# Designing a minibinder against a Campylobacter nucleotidyltransferase domain

The target is a nucleotidyltransferase domain-containing protein from Campylobacter, and the sequence used here may be just one domain of it. The site combines a helix face, bearing both hydrophobic and acidic side chains, with a neighboring strand and loop.

Target sequence: MATKNEILTLLKTIKQDYQNFGLSKIGLIGSYAKGTYKENSDIDIIFDVTDELDELSKSDDKCALAYLDMMCDIKNRVELKFNKSVDVVDTGGLQPLRVRELFVKDAIYA

The starting binder has 83 residues: MKPVSPETLARGLEAYPRFSPELLEDIRRKVARAESMEEALYPFLVELAREYFASRGRSRAYLQRILDAYNEIRQEFERELAR

The predicted pose of the binder on its target:
Amino acid sequence: MATKNEILTLLKTIKQDYQNFGLSKIGLIGSYAKGTYKENSDIDIIFDVTDELDELSKSDDKCALAYLDMMCDIKNRVELKFNKSVDVVDTGGLQPLRVRELFVKDAIYA
Amino acid sequence: MKPVSPETLARGLEAYPRFSPELLEDIRRKVARAESMEEALYPFLVELAREYFASRGRSRAYLQRILDAYNEIRQEFERELAR
């Protein structure tokens, strides 16, 4: 059974892999962040990127593809290692700001 | 680069349930002329990526569906290259 700390260790490696691309924060939300997870709980990951990457991905197709490739890599690596379903949440996709604040208030970052 | 297999084309088209018929027909024509798997699948992947960023602030479930479709098509592309 995956533990919070085991997942955070992998997320730290992923952060390092994508740091130069613009991945600035990655962490856990949901049951794993709160410590309420069970054996059948999904893993919920949240991430943030630099403003530069965020803006370029909205306007450049190659950057947009690379951005989604990163999201898929995060999902696939975590699912493969822990054999659990993974949702990956982009903070830029959380609107309005009040919704974003609710998602991130209990987040635990690698 | 290998030519696009009929199975890869069919899976790509089935993964886009929300594309307009006009867009799907344009994609089919581009795939029929493609010299590589990447060129054949690029229009699908670009449209999914554009839809992802255009749909930010909408349902998380919808964004996750876009990501899942993108992931499946990208993985199918990689599987075909390994063949």

The binder meets the site with its third and fourth helices and the loop between them. Its Tyr52, Phe53 and Tyr70 gather around target Leu68, while its Arg50, Arg56 and Arg74 pair with target aspartates. All structures and binding effects described here come from computation rather than experiment. Each mutant is made from, and compared with, the best design so far, called the current lead.

## The paired helices against the target's helix and strand

Q64V leaves predicted binding essentially unchanged. Binder Gln64 only grazes target Lys75, Asp87 and Val88, and valine keeps just a faint contact with Asp87. The glutamine seems to contribute little at this edge, and the starting design remains the current lead.

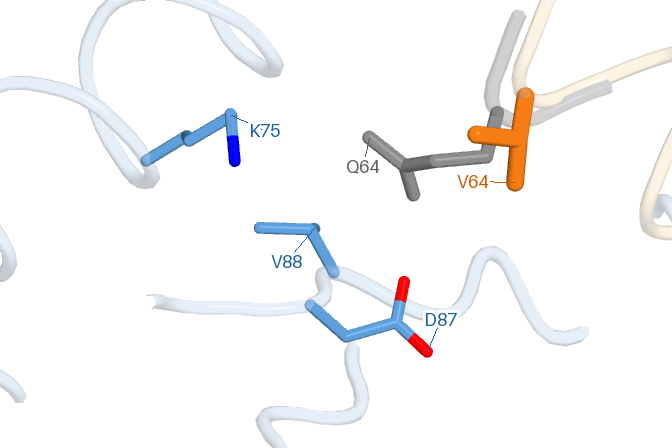
Q64V near target Lys75, Asp87 and Val88, with the old side chain in gray, the new one in orange and target residues in blue. The close-ups each come from a single predicted structure, whose polar contacts are dashed; some don't hold up in repeat predictions, and the text doesn't count them.

Combining L45I, F53W and R56N brings a large predicted loss. Binder Leu45 only brushes target Leu65, but Phe53 nestles among target Ser57, Ala64, Tyr67 and Leu68, and Arg56 forms salt bridges with target Asp54 and Asp90. Tryptophan may be too bulky, and asparagine is short and uncharged. The mutant cannot be docked reliably, however, so these explanations remain guesses.

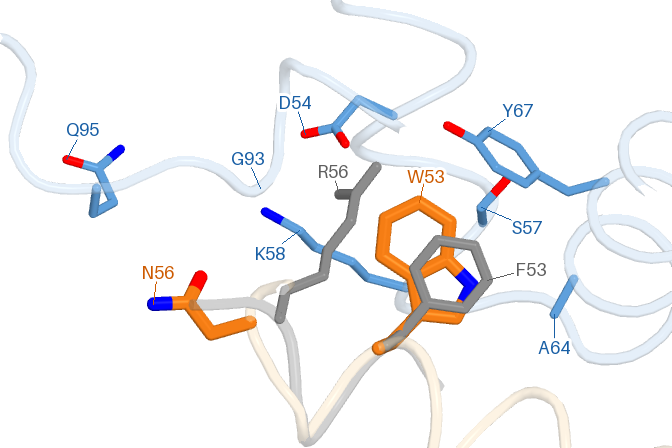
F53W and R56N, with target residues including Asp54, Ser57, Ala64 and Tyr67.

The mutant carrying L48Q, D68L and R74S also suffers a large predicted loss. Binder Leu48 and Asp68 sit at the fringe, near target Leu68 and Lys75 respectively, while Arg74 pairs with target Asp69. Serine cannot replace that salt bridge, and glutamine at 48 might weaken the binder's own packing. Again there is no trustworthy binding geometry from which to separate the effects.

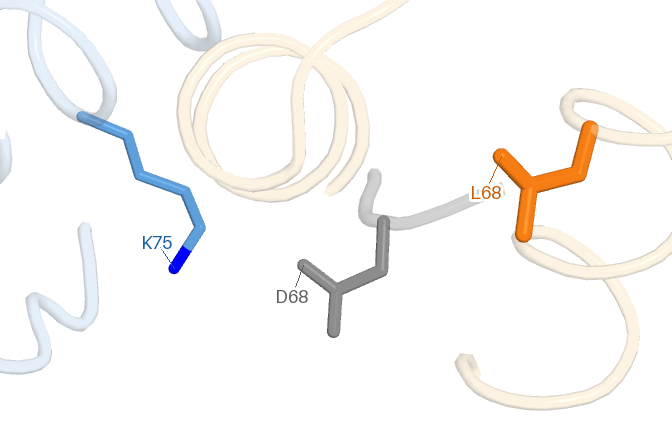
D68L near target Lys75, with the mutant laid onto the earlier design's pose.

A large predicted loss follows L63F, Q64D and L67E. Phe63 packs against target Gly93 more than leucine does, but Asp64 makes no lasting contact. Binder Leu67 rests on target Met71 and Cys72, whereas glutamate only skims Met71 and Val88. Binder Arg56, Arg60 and Tyr70 also lose some packing. Putting a charge against a hydrophobic patch is a plausible cost, though it is not tested alone.

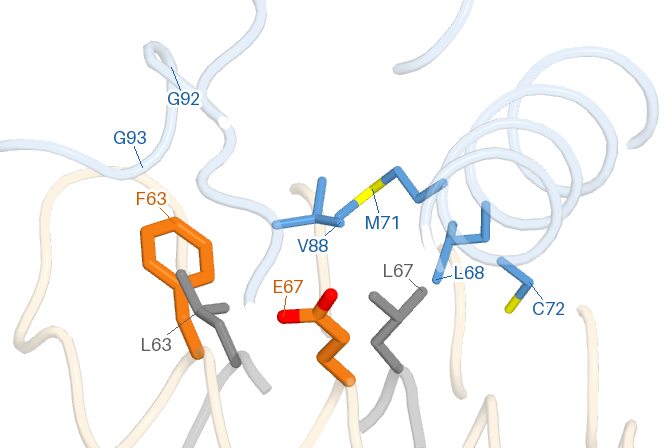
L67E and L63F, with target residues including Met71, Cys72, Val88 and Gly93.

On its own, L45I is neutral for predicted binding. Isoleucine turns the binder's glancing contact with target Leu65 into real packing, yet this earns nothing and the substitution is not kept. Its harmlessness here points toward F53W, R56N or both as the trouble in the earlier combination.

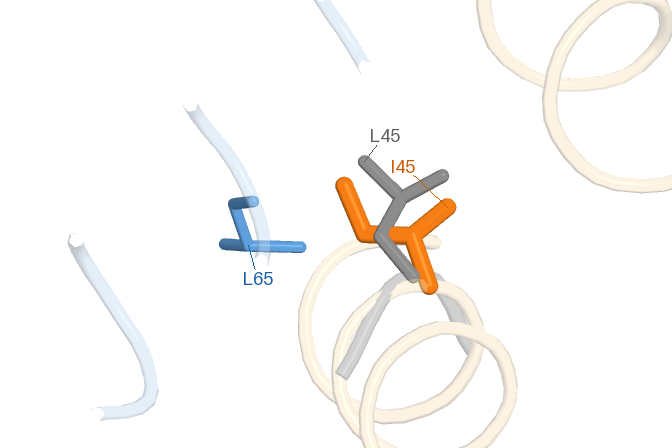
L45I beside target Leu65.

## The first helix and the connecting loop

P17G gives a clear predicted gain and becomes the current lead. Neither proline nor glycine at this position in the binder's first helix makes steady contact with the target, so the contacts offer no explanation. Freeing a constrained backbone may let the binder's helices settle differently.

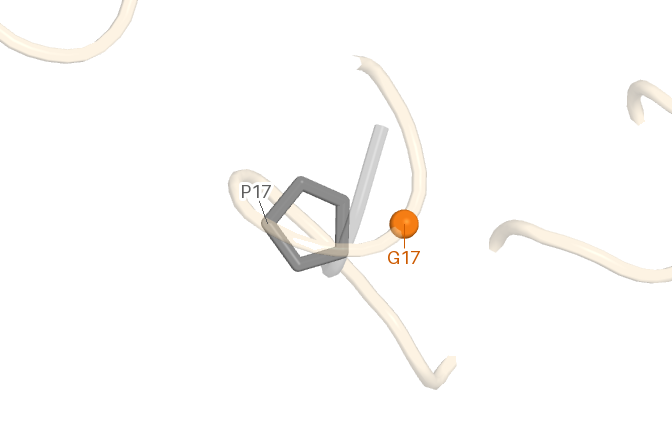
P17G, with no target residue close enough to be drawn.

With G57D, the result is a predicted loss. Binder Gly57 uses its backbone to hydrogen-bond with the backbone of target Gly93 and with target Gln95, and aspartate keeps neither bond. Glycine can adopt backbone angles that other residues find costly, which probably helps the two loops meet closely.

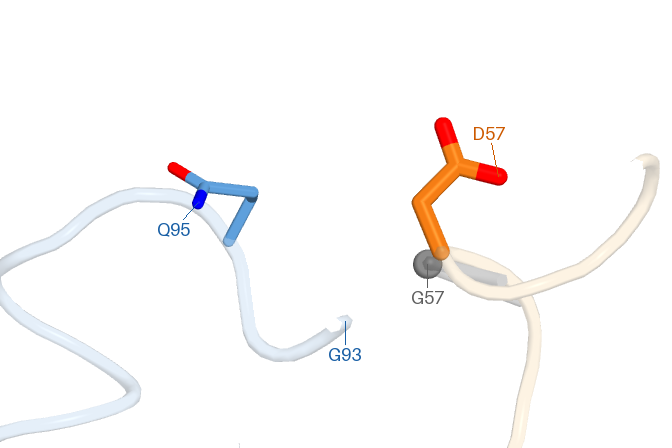
G57D beside target Gly93 and Gln95.

Together, L45S, R56I and L67V produce a large predicted loss. Ser45 stays marginal at target Leu65, and Val67 still packs on target Met71. The conspicuous change is at binder position 56, where isoleucine gives up arginine's salt bridges and its hydrogen bond to target Tyr67, hardly reaching Asp90 and Gly92. Binder Gly57 also loses its bond to target Gly93, and Val46 its packing on target Leu65. New packing by binder Phe53 and Gln64 apparently cannot compensate.

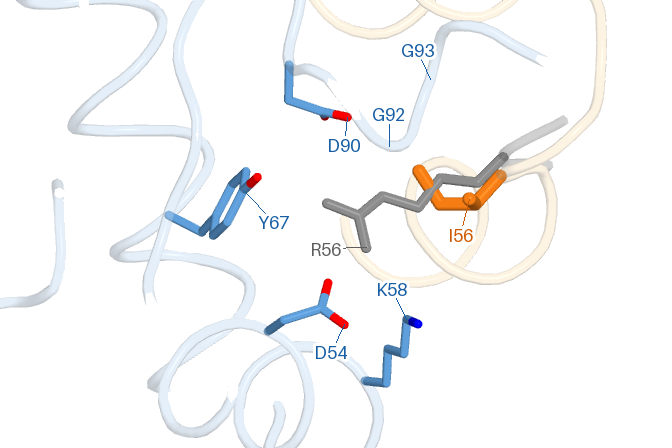
R56I, with target Asp54, Lys58, Tyr67, Asp90, Gly92 and Gly93.

## Along the target's helix face

Reversing a charge with R74E causes a predicted loss. Binder Arg74 packs against target Asp69 and forms a salt bridge with it, whereas glutamate puts a negative charge beside that same carboxylate. Since this is the only substitution, attraction turned into repulsion is the likely cause.

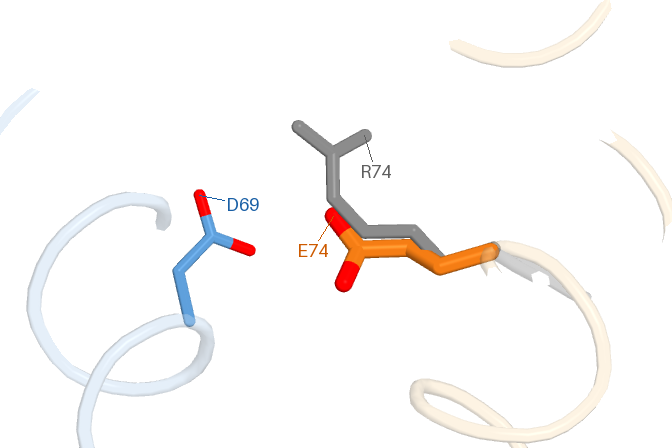
R74E beside target Asp69.

R50Y, L63F and N71D add up to a large predicted loss. Tyr50 trades the binder's salt bridge with target Asp61 for packing on Lys58, Ser59, Asp61 and Ala64, plus hydrogen bonds to Ser59 and Asp61. Meanwhile Phe63 drifts from target Gly93, Asp71 keeps its packing on target Cys72 but drops the hydrogen bond to Asn76, and the bond between binder Gly57 and target Gly93 disappears. A richer set of contacts at one position does not guarantee a better design.

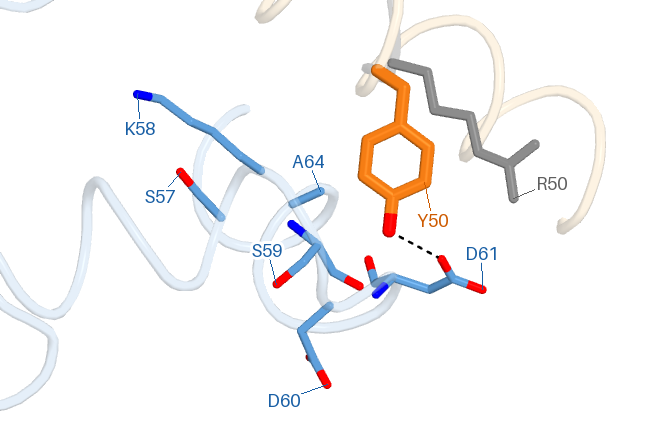
R50Y, with target Ser57, Lys58, Ser59, Asp60, Asp61 and Ala64.

Conservative as it is, V46I leads to a predicted loss. In the current lead, binder Val46 packs on target Leu65, and isoleucine reaches target Asp61 as well. Yet binder Gly57 loses its backbone bond to target Gly93. The extra methylene group may shift the binder enough to disturb a contact some distance away.

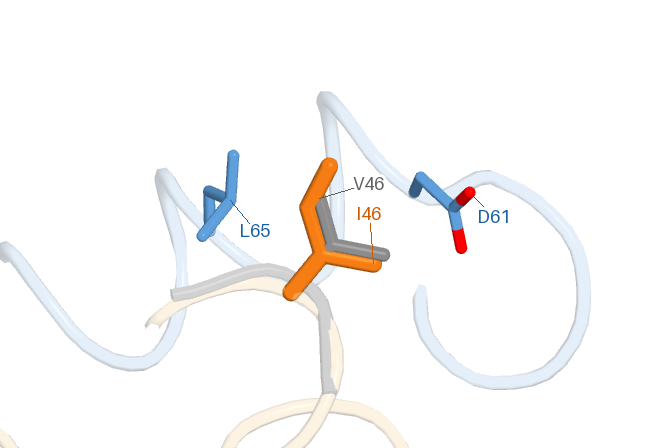
V46I against target Asp61 and Leu65.

## Around target Asp90 and Gly93

R56Q registers a predicted loss. Glutamine hydrogen-bonds to target Asp90 and packs on Gly92, but lacks arginine's salt bridges with Asp54 and Asp90 and its bond to Tyr67. Binder Phe53 gains packing on target Lys58, while Gly57 again lets go of target Gly93. A neutral hydrogen bond seems a poor substitute for a positive charge near these aspartates.

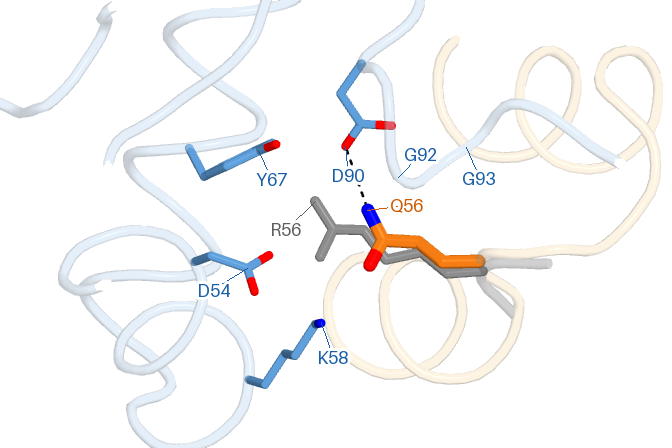
R56Q, with target residues including Asp54, Tyr67, Asp90 and Gly92.

The predicted loss is large for L63I, L67N and R74V. Ile63 no longer packs on target Gly93, polar Asn67 only brushes target Leu68 and Met71, and Val74 abandons the salt bridge with target Asp69. Binder Asn71 also loses its hydrogen bond to target Asn76. The fourth helix loosens along its length, so no single substitution can take the blame.

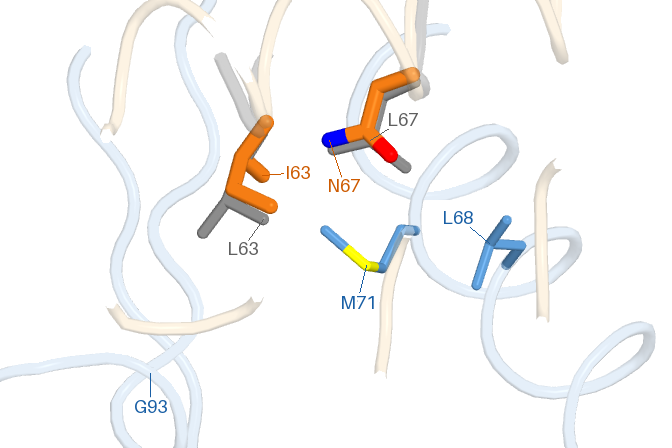
L67N and L63I, with target Leu68, Met71 and Gly93.

R56M, L63R and N71D deliver a clear predicted gain, and all three pass into the current lead. Met56 keeps only the packing on target Gly92, surrendering arginine's polar bonds but also its closeness to positively charged target Lys58. Arg63 now supplies the salt bridge with target Asp90, in place of leucine's packing on Gly93. Asp71 preserves asparagine's contacts with target Cys72 and Asn76. Binder Tyr52 gains packing on target Asp90, and Phe53 on target Lys58.

Set beside R56Q, this suggests that Asp90 favors a positive partner, which need not come from position 56. The credit still belongs to the combination, since none of its substitutions is tested alone.

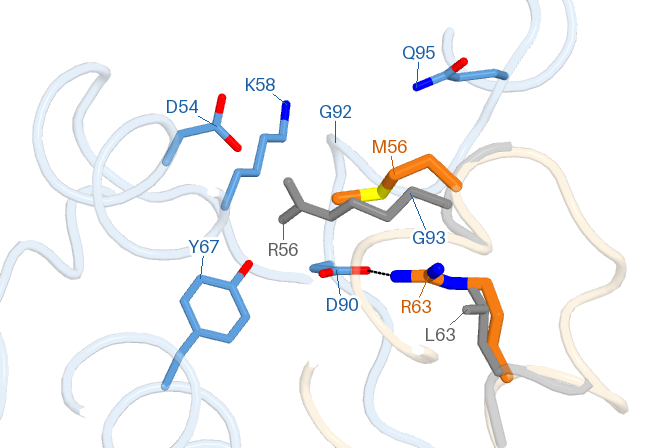
R56M and L63R, with target residues including Asp54, Lys58, Asp90 and Gly92.

## The binder's body and the loop's flanks

V4R incurs a large predicted loss. Neither valine nor arginine at this position near the binder's N-terminus has a lasting contact with the target, so the interface does not account for the result. Valine may help hold the binder's own fold together.

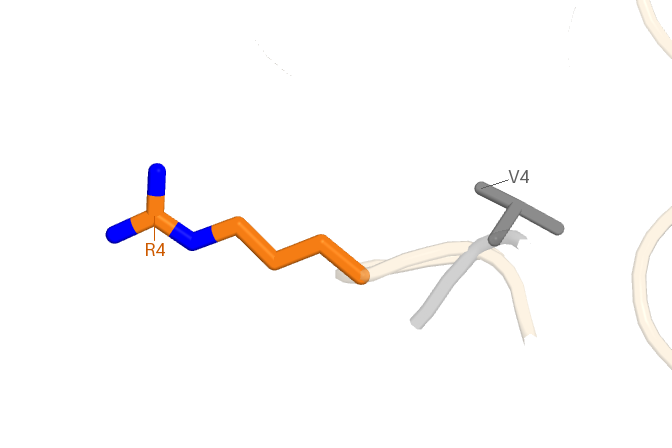
V4R, with the old binder laid onto the new pose and no target residue close enough to be drawn.

For F53I, R60L and D68W, the outcome is a large predicted loss. Ile53 retains contact with target Ser57, Lys58 and Tyr67 but misses Ala64 and Leu68, which the aromatic ring reaches. In the current lead, binder Arg60 forms salt bridges with target Asp44 and Asp87 and lies against Val89, Leu94 and Phe103; leucine keeps only Val89. Trp68 finds no steady partner. Added contacts from binder Ala49 and Gln64 apparently fall short of repaying these changes.

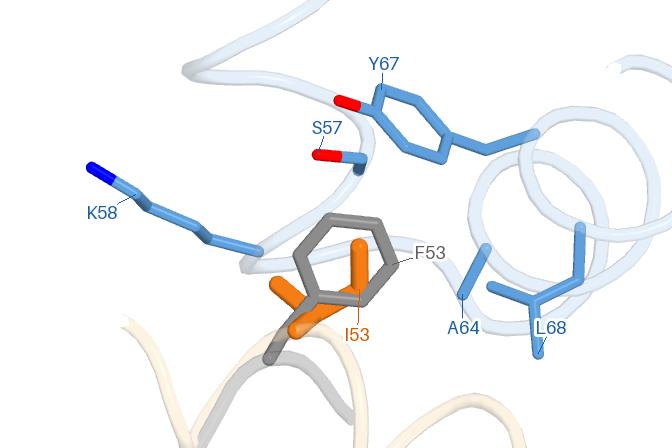
F53I, with target Ser57, Lys58, Ala64, Tyr67 and Leu68.

S5G, M56P and R58P come with a large predicted loss. Binder positions 5 and 58 make no steady target contact before or after, while Pro56 loses methionine's packing on target Gly92. Prolines on either side of Gly57 could distort the loop, an effect that contacts alone would not reveal.

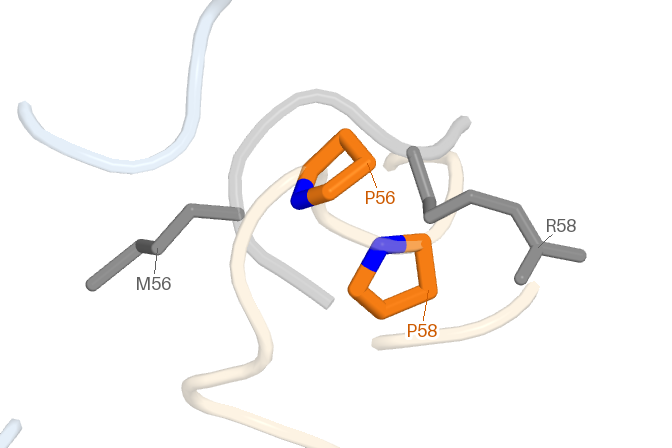
M56P and R58P, with the old binder laid onto the new pose and no target residue close enough to be drawn.

Combining R58P, R60L and E76A yields a large predicted loss. Pro58 just grazes target Gln95, and binder position 76 stays clear of the target. This time Leu60 keeps the packing on target Val89, Leu94 and Phe103, but the salt bridges with Asp44 and Asp87 are gone, and binder Tyr52 loses its hold on target Asp90. Hydrophobic packing at 60 may be insufficient without the charge, although Pro58 could also be responsible.

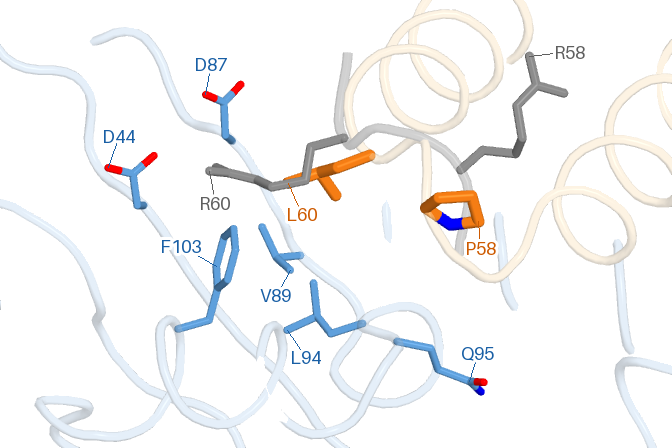
R60L and R58P, with target Asp44, Asp87, Val89, Leu94, Gln95 and Phe103.

Y16Q results in a large predicted loss. Neither residue at binder position 16 makes steady contact with the target, leaving the cause uncertain. The aromatic ring may brace the binder internally in a way glutamine cannot.

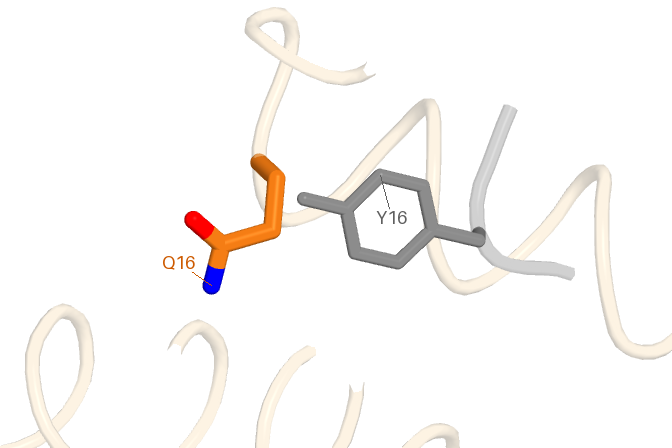
Y16Q, with the old binder laid onto the new pose and no target residue close enough to be drawn.

## The complete interface

The best design carries P17G, R56M, L63R and N71D. It shows a large predicted gain over the start, and its interface is modelled with confidence.

Final sequence: MKPVSPETLARGLEAYGRFSPELLEDIRRKVARAESMEEALYPFLVELAREYFASMGRSRAYRQRILDAYDEIRQEFERELAR

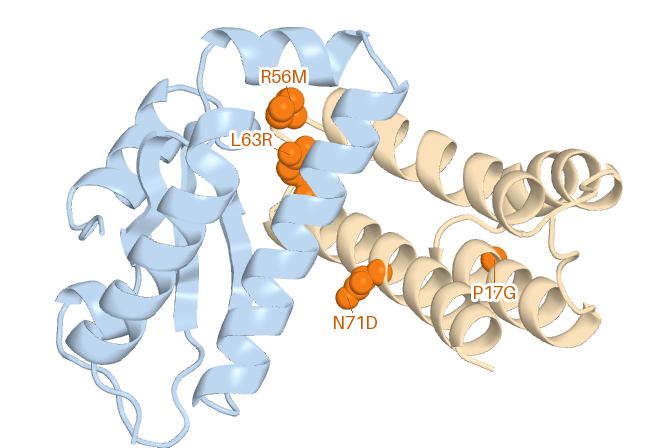
The whole final complex, with the target in pale blue, the binder in pale orange and the side chains that differ from the start as orange spheres.

The predictions favor a hydrophobic center ringed by positive charges that meet the target's aspartates. At the center, binder Tyr52, Phe53, Leu67 and Tyr70 cover target Ala64, Tyr67, Leu68, Met71 and Cys72, with the tyrosines also hydrogen-bonding to target Asp90 and Asp69. Around them, binder Arg50 meets target Asp61, Arg60 meets Asp44 and Asp87, Arg63 meets Asp90, and Arg74 meets Asp69. Single substitutions support a positive charge at 74 and near target Asp90, while the case for Arg50, Arg60, Phe53 and Leu67 rests on combinations.

The predictions also favor glycine at binder position 57, bonded to the backbone of target Gly93, and valine over isoleucine at 46. Methionine serves at 56 in the design that has Arg63, and positions 45 and 64 tolerate the modest changes tried alone. Away from the interface, the preferred binder residues are Val4, Tyr16 and Gly17. The things to avoid are a negative charge facing target Asp69, leaving Asp90 without a positive partner and, more tentatively, polar side chains against target Met71 or prolines in the binder's connecting loop.